Substitutions in a nanobody directed against a bacterial DUF5069 protein

A helix-borne tryptophan, with its broad aromatic ring, was the most distinctive residue of this site on a bacterial DUF5069 domain-containing protein. The site also included nonpolar helical residues and a loop carrying an aspartate. All structures and binding effects described here were inferred by computation, and none was observed experimentally.

Target sequence: MDLRTSRPRSPYATVGGIRFLPRTIDKMRAHLSGTAGDYVAHTGASRTIFRLFGISSGTFEEIVKANQTDEEILVALMGVKKLTPAEIDRFSNGLFMRVACWWLRNDCDPS

Starting nanobody sequence: QVQLQESGGGLVQAGGSLRLSCTYSGQSFFIMSIGWFRQAPGKERETVATIRSDRRTGQYADAVKGRFTISRDNAKDTVYLEMNSLKPEDTAVYYCASFDLDYDGVVESNWGQGTQVTVSS

Predicted complex (target, then binder):
Amino acid sequence: MDLRTSRPRSPYATVGGIRFLPRTIDKMRAHLSGTAGDYVAHTGASRTIFRLFGISSGTFEEIVKANQTDEEILVALMGVKKLTPAEIDRFSNGLFMRVACWWLRNDCDPS
Amino acid sequence: QVQLQESGGGLVQAGGSLRLSCTYSGQSFFIMSIGWFRQAPGKERETVATIRSDRRTGQYADAVKGRFTISRDNAKDTVYLEMNSLKPEDTAVYYCASFDLDYDGVVESNWGQGTQVTVSS
């Protein structure tokens, strides 16, 4: 992922029903490859993913570093903190996430 | 609630330089962006420079591009505005502001009291 010349996935995108997680993974993958450009993977709205799982940004970085696919990353995250469907729904469809996604709606890969 | 305090204003000759500081404190669920704004006498407040929480560099008004630089030091909870090649038209009260999103989806703006910058010819 090269965010110097492209944009991360939509803030509305999901992995395992968890909104914003694909975007957060994209920024961290770009950071690990030295291709994050102007994006900062450890701050901003990505912190809501870290807060959701009760982890530091450094722990998230290590999980992304150790896993190849989004699905493997999700399995690893759920190993740290198992989320119920209700918790996922509350996070992904709550008012905070709706506003955050609207705010970032044009700063993403159009596809 | 976020509290903002500006410092570093003063009188400077045209062509000179000045650095403004904005220290922020208090609790915020999520800071979306923080920036510098200015208001000259008889004019509306205008954006000078802003920096998003997820970006390394800021965005600038056309009038200050190439002369001003916004930066952030997260260790000190401080945002800076480096002002170079100052002109008399940069004379204004400069305000620091943050735009915060809370858990309930409400966007709030928080403003400092302002610091005077005066550029003499």
């Amino acid at each position: 992922m090269d965010l110097r010349t492209s944009r991360p996935r939509s803030p509305y995108a999901t992995v395992g029903g968890i909104r914003f997680l694909p975007r957060t993974i994209d920024k961290m993958r770009a950071h690990l490859s030295g291709t994050a450009g102007d994006y900062v993977a450890h701050t901003g709205a990505s912190r809501t993913i870290f807060r959701l799982f009760g982890i530091s940004s450094g722990t998230f970085e290590e999980i992304v570093k150790a896993n190849q696919t989004d699905e493997e990353i999700l399995v690893a995250l759920m190993g740290v903190k198992k989320l119920t469907p209700a918790e996922i729904d509350r996070f992904s469809n709550g008012l905070f996430m709706r506003v955050a996604c609207w705010w970032l709606r044009n700063d993403c890969d159009p596809s | 609630q976020v509290q903002l305090q500006e410092s570093g204003g003063g009188l400077v000759q045209a062509g000179g330089s000045l650095r403004l500081s904005c220290t922020y404190s208090g609790q915020s669920f999520f800071i979306m962006s923080i920036g510098w704004f200015r208001q000259a006498p008889g004019k509306e407040r205008e954006t000078v420079a802003t920096i998003r929480s997820d970006r390394r560099t800021g965005q600038y008004a056309d009038a200050v591009k190439g002369r001003f630089t916004i930066s952030r030091d997260n260790a000190k909870d401080t945002v800076y505005l480096e002002m170079n090649s100052l002109k008399p038209e940069d004379t204004a009260v400069y305000y620091c502001a943050s735009f915060d999103l809370d858990y309930d989806g409400v966007v709030e703006s928080n403003w400092g009291q302002g610091t005077q910058v005066t550029v003499s010819s």

Numbering is sequential along each chain, and substitutions always refer to the nanobody. Initially, its CDR1 and CDR3 loops lay against the target's helices, including Phe96 and Trp103, while CDR2 made polar contacts around target Asp38. Each candidate was built from and compared with the incumbent, the best design so far.

1. With p.Phe30Thr/p.Ser53Thr, predicted affinity fell sharply. In CDR1, Phe30 had rested against target Gly44, Ala45, Phe96 and Trp103, while Ser53 in CDR2 made a backbone hydrogen bond to target Thr43. The candidate could not be placed reliably, so its contacts were unknown. Threonine was perhaps too small to replace the ring.

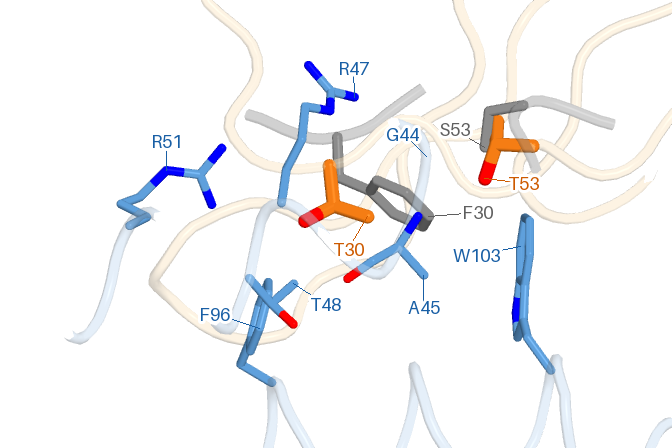
Close-up of p.Phe30Thr/p.Ser53Thr near target Gly44, Phe96 and Trp103, with old side chains gray, new ones orange and target residues blue. In every panel, a dashed line is a polar contact in that particular model; the text counts only contacts that most of the models share.

2. Predicted binding was improved by p.Arg52Asn/p.Ser53Thr, which became the incumbent. Arg52 in CDR2 had paired with target Asp107 but lay near the like charge of target Arg23. Neutral Asn52 gave up both interactions and still packed on target Trp103, while Thr53 made only glancing contact. Binder Asp54 gained a salt bridge to Arg23, suggesting that removing the neighbouring positive charge suited this basic patch.

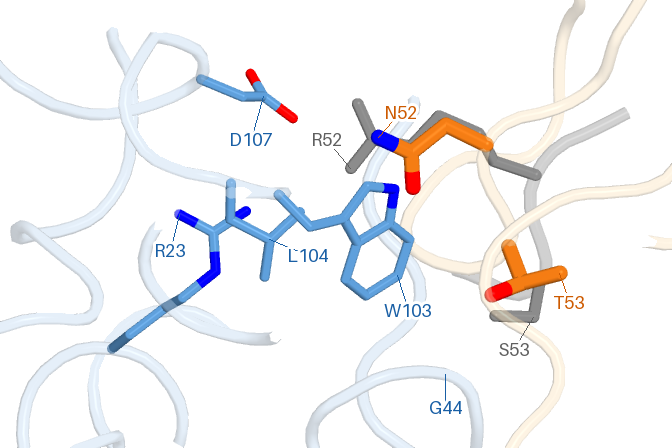
Close-up of p.Arg52Asn/p.Ser53Thr with target Arg23, Trp103 and Asp107.

3. The pair p.Thr53Phe/p.Asp54Tyr reduced predicted binding. Asp54 had formed salt bridges with target Arg23 and Lys27 and hydrogen bonds to the backbone of Val40 and Ala45. Tyr54 instead leaned on target Trp103 and Leu104, Phe53 found no stable contact, and the pose shifted. Aromatic packing apparently could not replace the charge pairing.

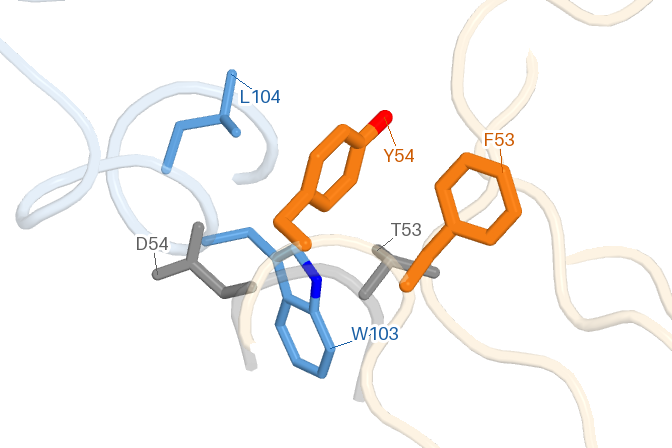
Close-up of p.Thr53Phe/p.Asp54Tyr with target Trp103 and Leu104, the old binder superimposed on the new pose.

4. For p.Phe29Ile/p.Met32Asp, both in CDR1, predicted affinity fell steeply. Ile29 kept the backbone hydrogen bond to target Arg51 but lost the ring's packing on Arg51 and Phe96. Asp32 abandoned methionine's contact with target Trp103, whose ring was probably a poor partner for a carboxylate. Either loss could have been responsible.

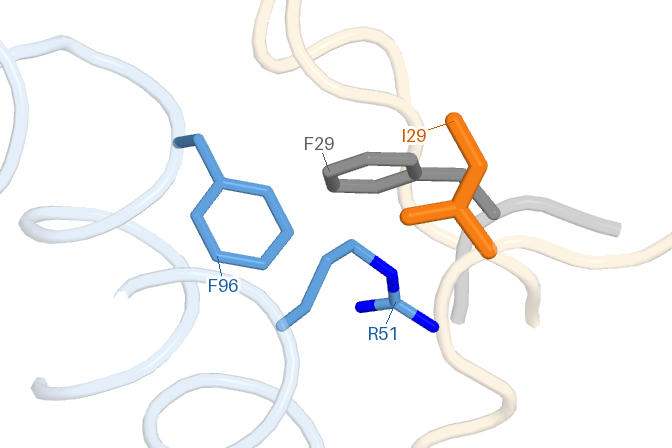
Close-up of p.Phe29Ile with target Arg51 and Phe96.

5. Predicted binding was greatly reduced by p.Phe30Tyr/p.Arg55Tyr. Tyr30 still met target Gly44, Ala45 and Phe96, but no longer Thr48 or Trp103. In CDR2, Tyr55 preserved packing on target Asp38 and Tyr39, yet lacked arginine's salt bridges to Asp38 and Asp107 and its hydrogen bond to Tyr39. These acidic partners probably called for a positive charge.

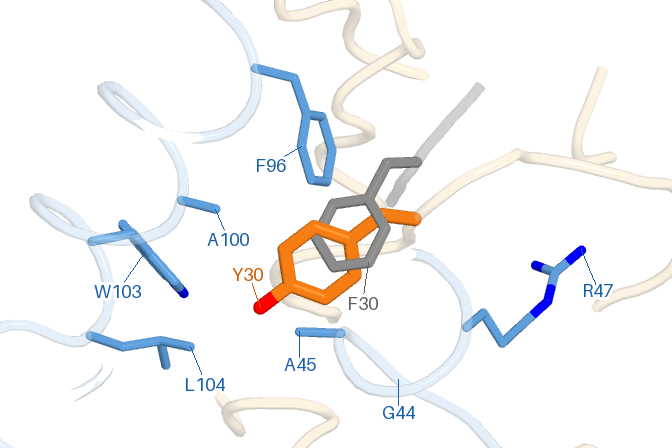
Close-up of p.Phe30Tyr with target Ala45, Phe96 and Trp103.

6. The candidate p.Arg55Trp/p.Leu101Val showed a large fall in predicted affinity. It removed the same positive charge and shortened a CDR3 side chain that had covered target Phe96, Val99 and Ala100. No dependable model of the complex emerged, so neither new residue's contacts could be assessed.

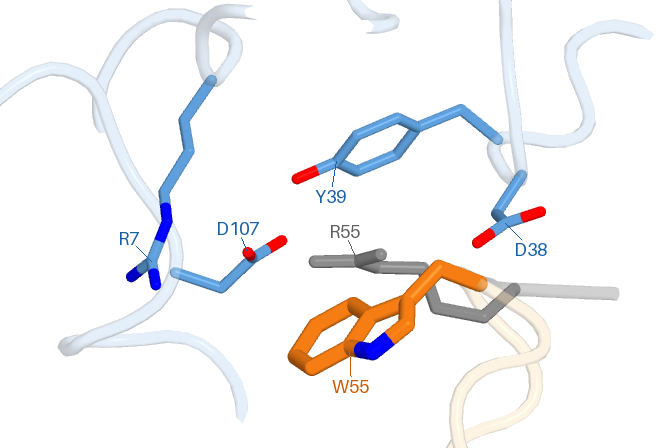
Close-up of p.Arg55Trp with target Arg7, Asp38, Tyr39 and Asp107.

7. With p.Thr57Ser/p.Val106Thr, predicted affinity rose, and both substitutions were carried forward. Ser57 in CDR2 retained threonine's hydrogen bonds to target Asp38 while shedding its packing there, which suggested that the hydroxyl mattered more than the methyl group. Position 106 in CDR3 had no persistent contact before or after. The contacts did not explain the gain.

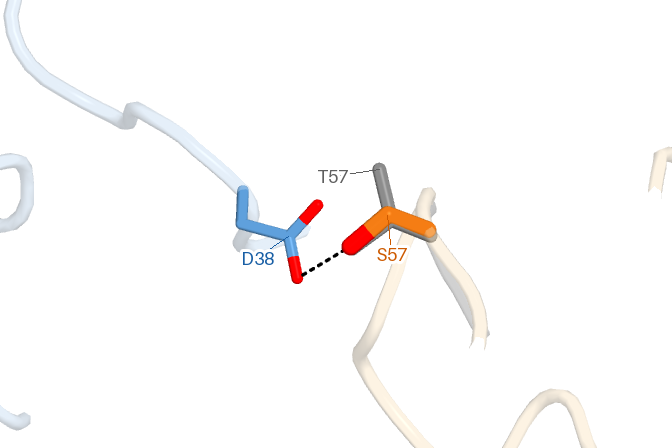
Close-up of p.Thr57Ser with target Asp38.

8. The substitutions p.Arg56Lys/p.Gly105Val strongly reduced predicted binding. Lys56 in CDR2 kept most of arginine's contacts with target Gly37, Asp38 and Val40, but lost the hydrogen bond to the Tyr39 backbone. In CDR3, Val105 packed on target Leu95, Phe96 and Val99, which glycine had only grazed. The contacts hardly accounted for so large a loss, although replacing glycine can strain a loop.

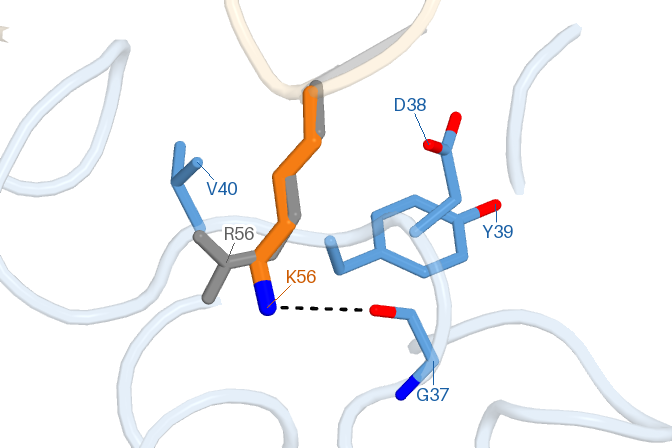
Close-up of p.Arg56Lys with target Gly37, Asp38, Tyr39 and Val40.

9. Predicted affinity fell markedly with p.Met32Leu/p.Thr53Ser. In the current incumbent, Thr53 had settled against target Gly44, Ala45 and Leu104 and hydrogen-bonded to Trp103, whereas Ser53 made only faint contact. Leu32 still packed on Trp103 but lost methionine's backbone hydrogen bond to it. Both changes seemed to loosen the fit around the tryptophan.

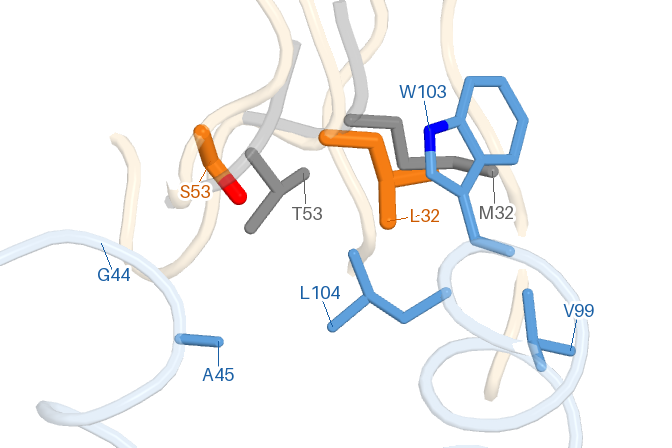
Close-up of p.Met32Leu/p.Thr53Ser with target Gly44, Ala45, Trp103 and Leu104.

10. For p.Thr53Ser/p.Ser57Thr, predicted binding was reduced. Ser53 again lost threonine's packing and its hydrogen bond to target Trp103, while Thr57 regained packing on target Asp38. The methyl group thus appeared useful at position 53, although the paired change left this uncertain.

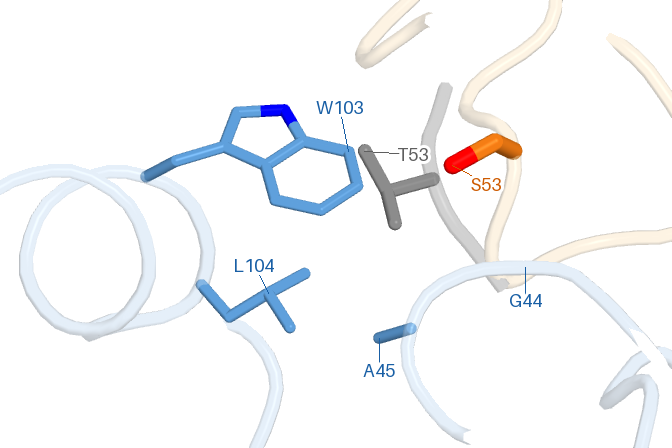
Close-up of p.Thr53Ser with target Gly44, Ala45, Trp103 and Leu104.

11. The pair p.Ser33Asn/p.Asp54Asn brought a steep fall in predicted affinity. In CDR1, Asn33 hydrogen-bonded to target Trp103, where serine had packed. Asn54 exchanged the salt bridges to target Arg23 and Lys27 for hydrogen bonds and also bonded to Asp107. Because asparagine is close to aspartate in shape, the result suggested that the charge itself mattered.

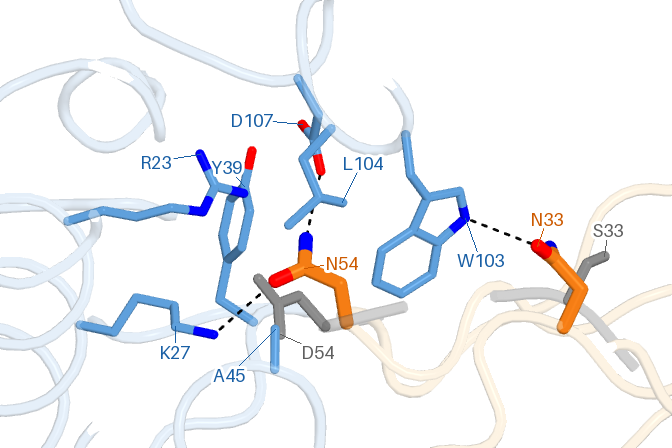
Close-up of p.Ser33Asn/p.Asp54Asn with target Arg23, Lys27, Trp103 and Asp107.

12. Predicted binding was improved by p.Phe99Val/p.Asp104Trp in CDR3, giving a new incumbent. Neither phenylalanine nor valine at binder position 99 held a lasting contact. Binder Asp104 had skimmed target Leu95 and Phe96, and its replacement merely brushed Leu95. Removing a charge beside nonpolar residues may have helped, but no new contact explained the result.

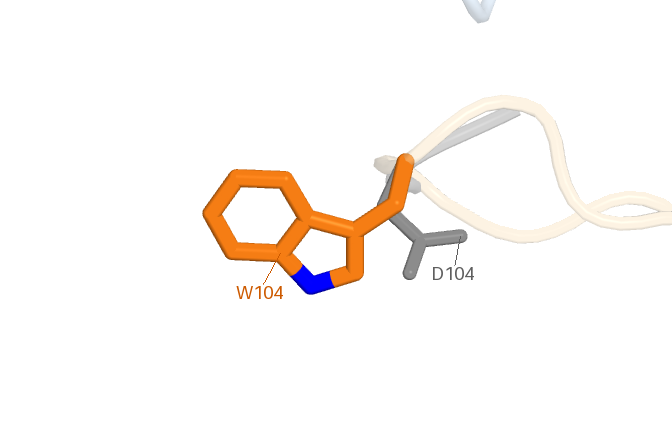
Close-up of p.Asp104Trp, with no target residue near enough to be drawn.

13. With p.Ser33Thr/p.Thr53Asn, predicted affinity fell. Position 33 only grazed target Trp103 with either side chain. Asn53 lost threonine's hydrogen bond to Trp103 and its packing on target Gly44, Ala45 and Leu104, and binder Phe30 lost its packing on target Phe20 and Ala100. The longer, more polar amide apparently fitted this small space less well.

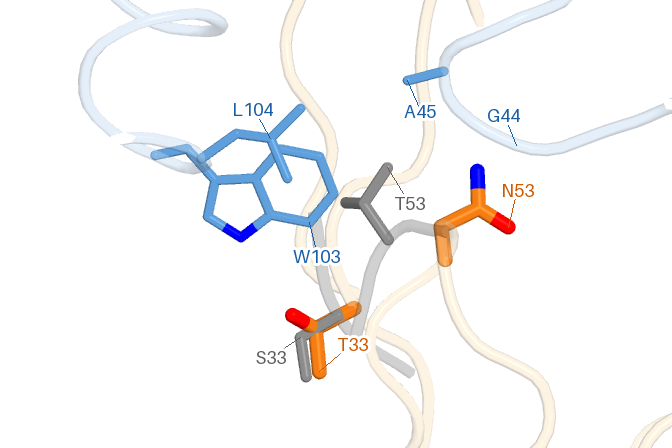
Close-up of p.Ser33Thr/p.Thr53Asn with target Gly44, Ala45, Trp103 and Leu104.

14. Tested on the newer incumbent, p.Thr53Ser/p.Ser57Thr greatly reduced predicted binding. Ser53 once more made only marginal contact, and Thr57 added packing on target Asp38. Binder Phe30 traded target Phe20 and Ala100 for Gly44 and Thr48, and binder Met32 lost its backbone hydrogen bond to Trp103. Thr53 may therefore have helped to seat CDR1.

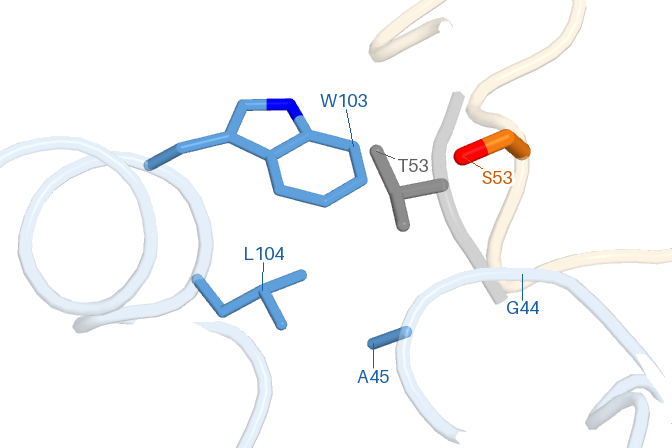
Close-up of p.Thr53Ser beside target Gly44, Ala45, Trp103 and Leu104.

15. Predicted affinity fell sharply for p.Arg56Tyr/p.Asp102Glu. Tyr56 packed along target Asp38, Tyr39 and Val40 but lost arginine's hydrogen bond to the Gly37 backbone, and the same CDR1 contacts as in the previous candidate disappeared. In CDR3, Glu102 remained as marginal to target Phe96 as aspartate had been. Arginine's guanidinium group may have suited this loop better than either lysine or tyrosine.

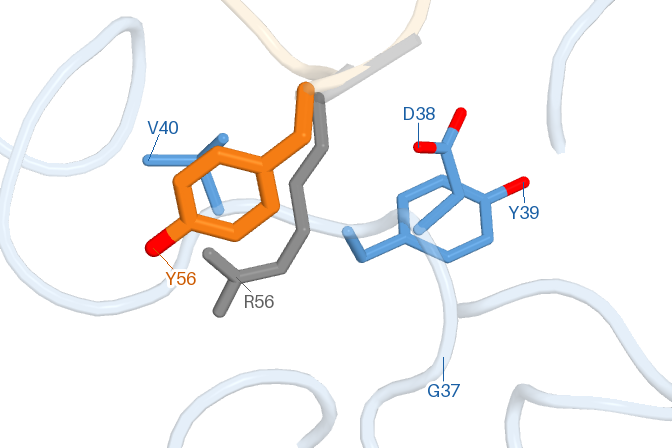
Close-up of p.Arg56Tyr with target Gly37, Asp38, Tyr39 and Val40.

16. With p.Asp54Tyr/p.Ser57Tyr, predicted binding was much reduced. Tyr54 packed on target Trp103, Leu104 and Asp107, forfeiting the salt bridges to Arg23 and Lys27 and the bonds to the Val40 and Ala45 backbone. Tyr57 lost serine's hydrogen bonds to target Asp38 and found no replacement. Both rings seemed ill suited to positions that had held small polar groups.

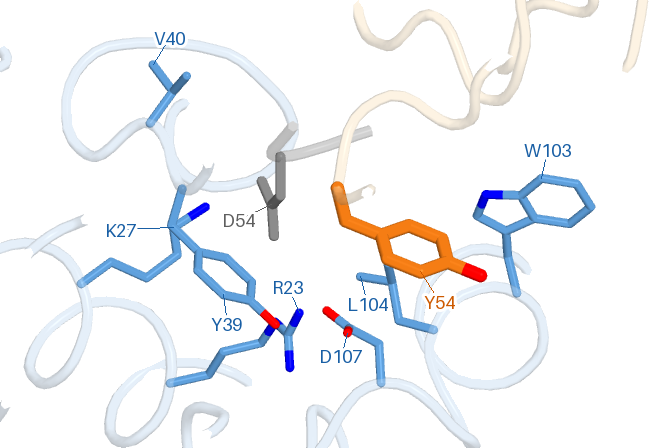
Close-up of p.Asp54Tyr with target Arg23, Lys27, Trp103, Leu104 and Asp107.

Candidate 12 was the best overall, carrying p.Arg52Asn/p.Ser53Thr/p.Thr57Ser/p.Phe99Val/p.Asp104Trp/p.Val106Thr. Its predicted binding was greatly improved over the start, and its interface was modelled with confidence.

Final nanobody sequence: QVQLQESGGGLVQAGGSLRLSCTYSGQSFFIMSIGWFRQAPGKERETVATINTDRRSGQYADAVKGRFTISRDNAKDTVYLEMNSLKPEDTAVYYCASVDLDYWGTVESNWGQGTQVTVSS

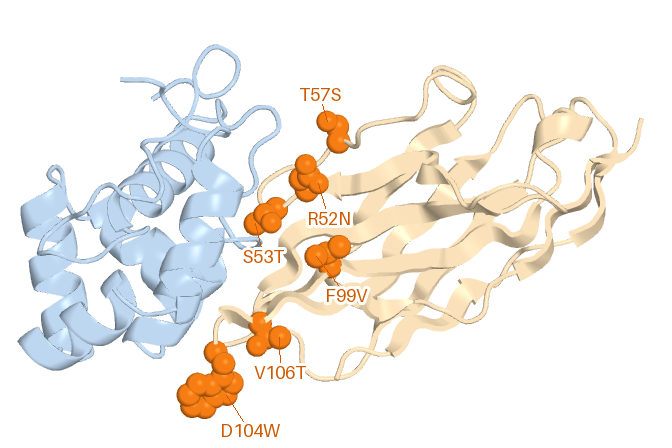
The whole final complex, with the target pale blue, the binder pale orange and side chains that differ from the start shown as orange spheres.

Because substitutions came in pairs, preferences at single positions remained inferences. Against the target's helices, the predictions favored nonpolar side chains: binder Phe29 and Phe30 at Phe96, Leu101 across Phe96, Val99 and Ala100, and Met32 on Trp103. Beside that tryptophan, they favored neutral Asn52 and the methyl and hydroxyl groups of Thr53.

The rest of CDR2 was predicted to need matched charges and hydrogen bonds: binder Asp54 for target Arg23 and Lys27, Arg55 for Asp38 and Asp107, Arg56 for the loop backbone, and a small hydroxyl side chain at position 57 for Asp38. The predictions argued against aromatic replacements at binder positions 53 to 57, neutralizing Asp54 or Arg55, and shrinking the nonpolar side chains that covered the helices.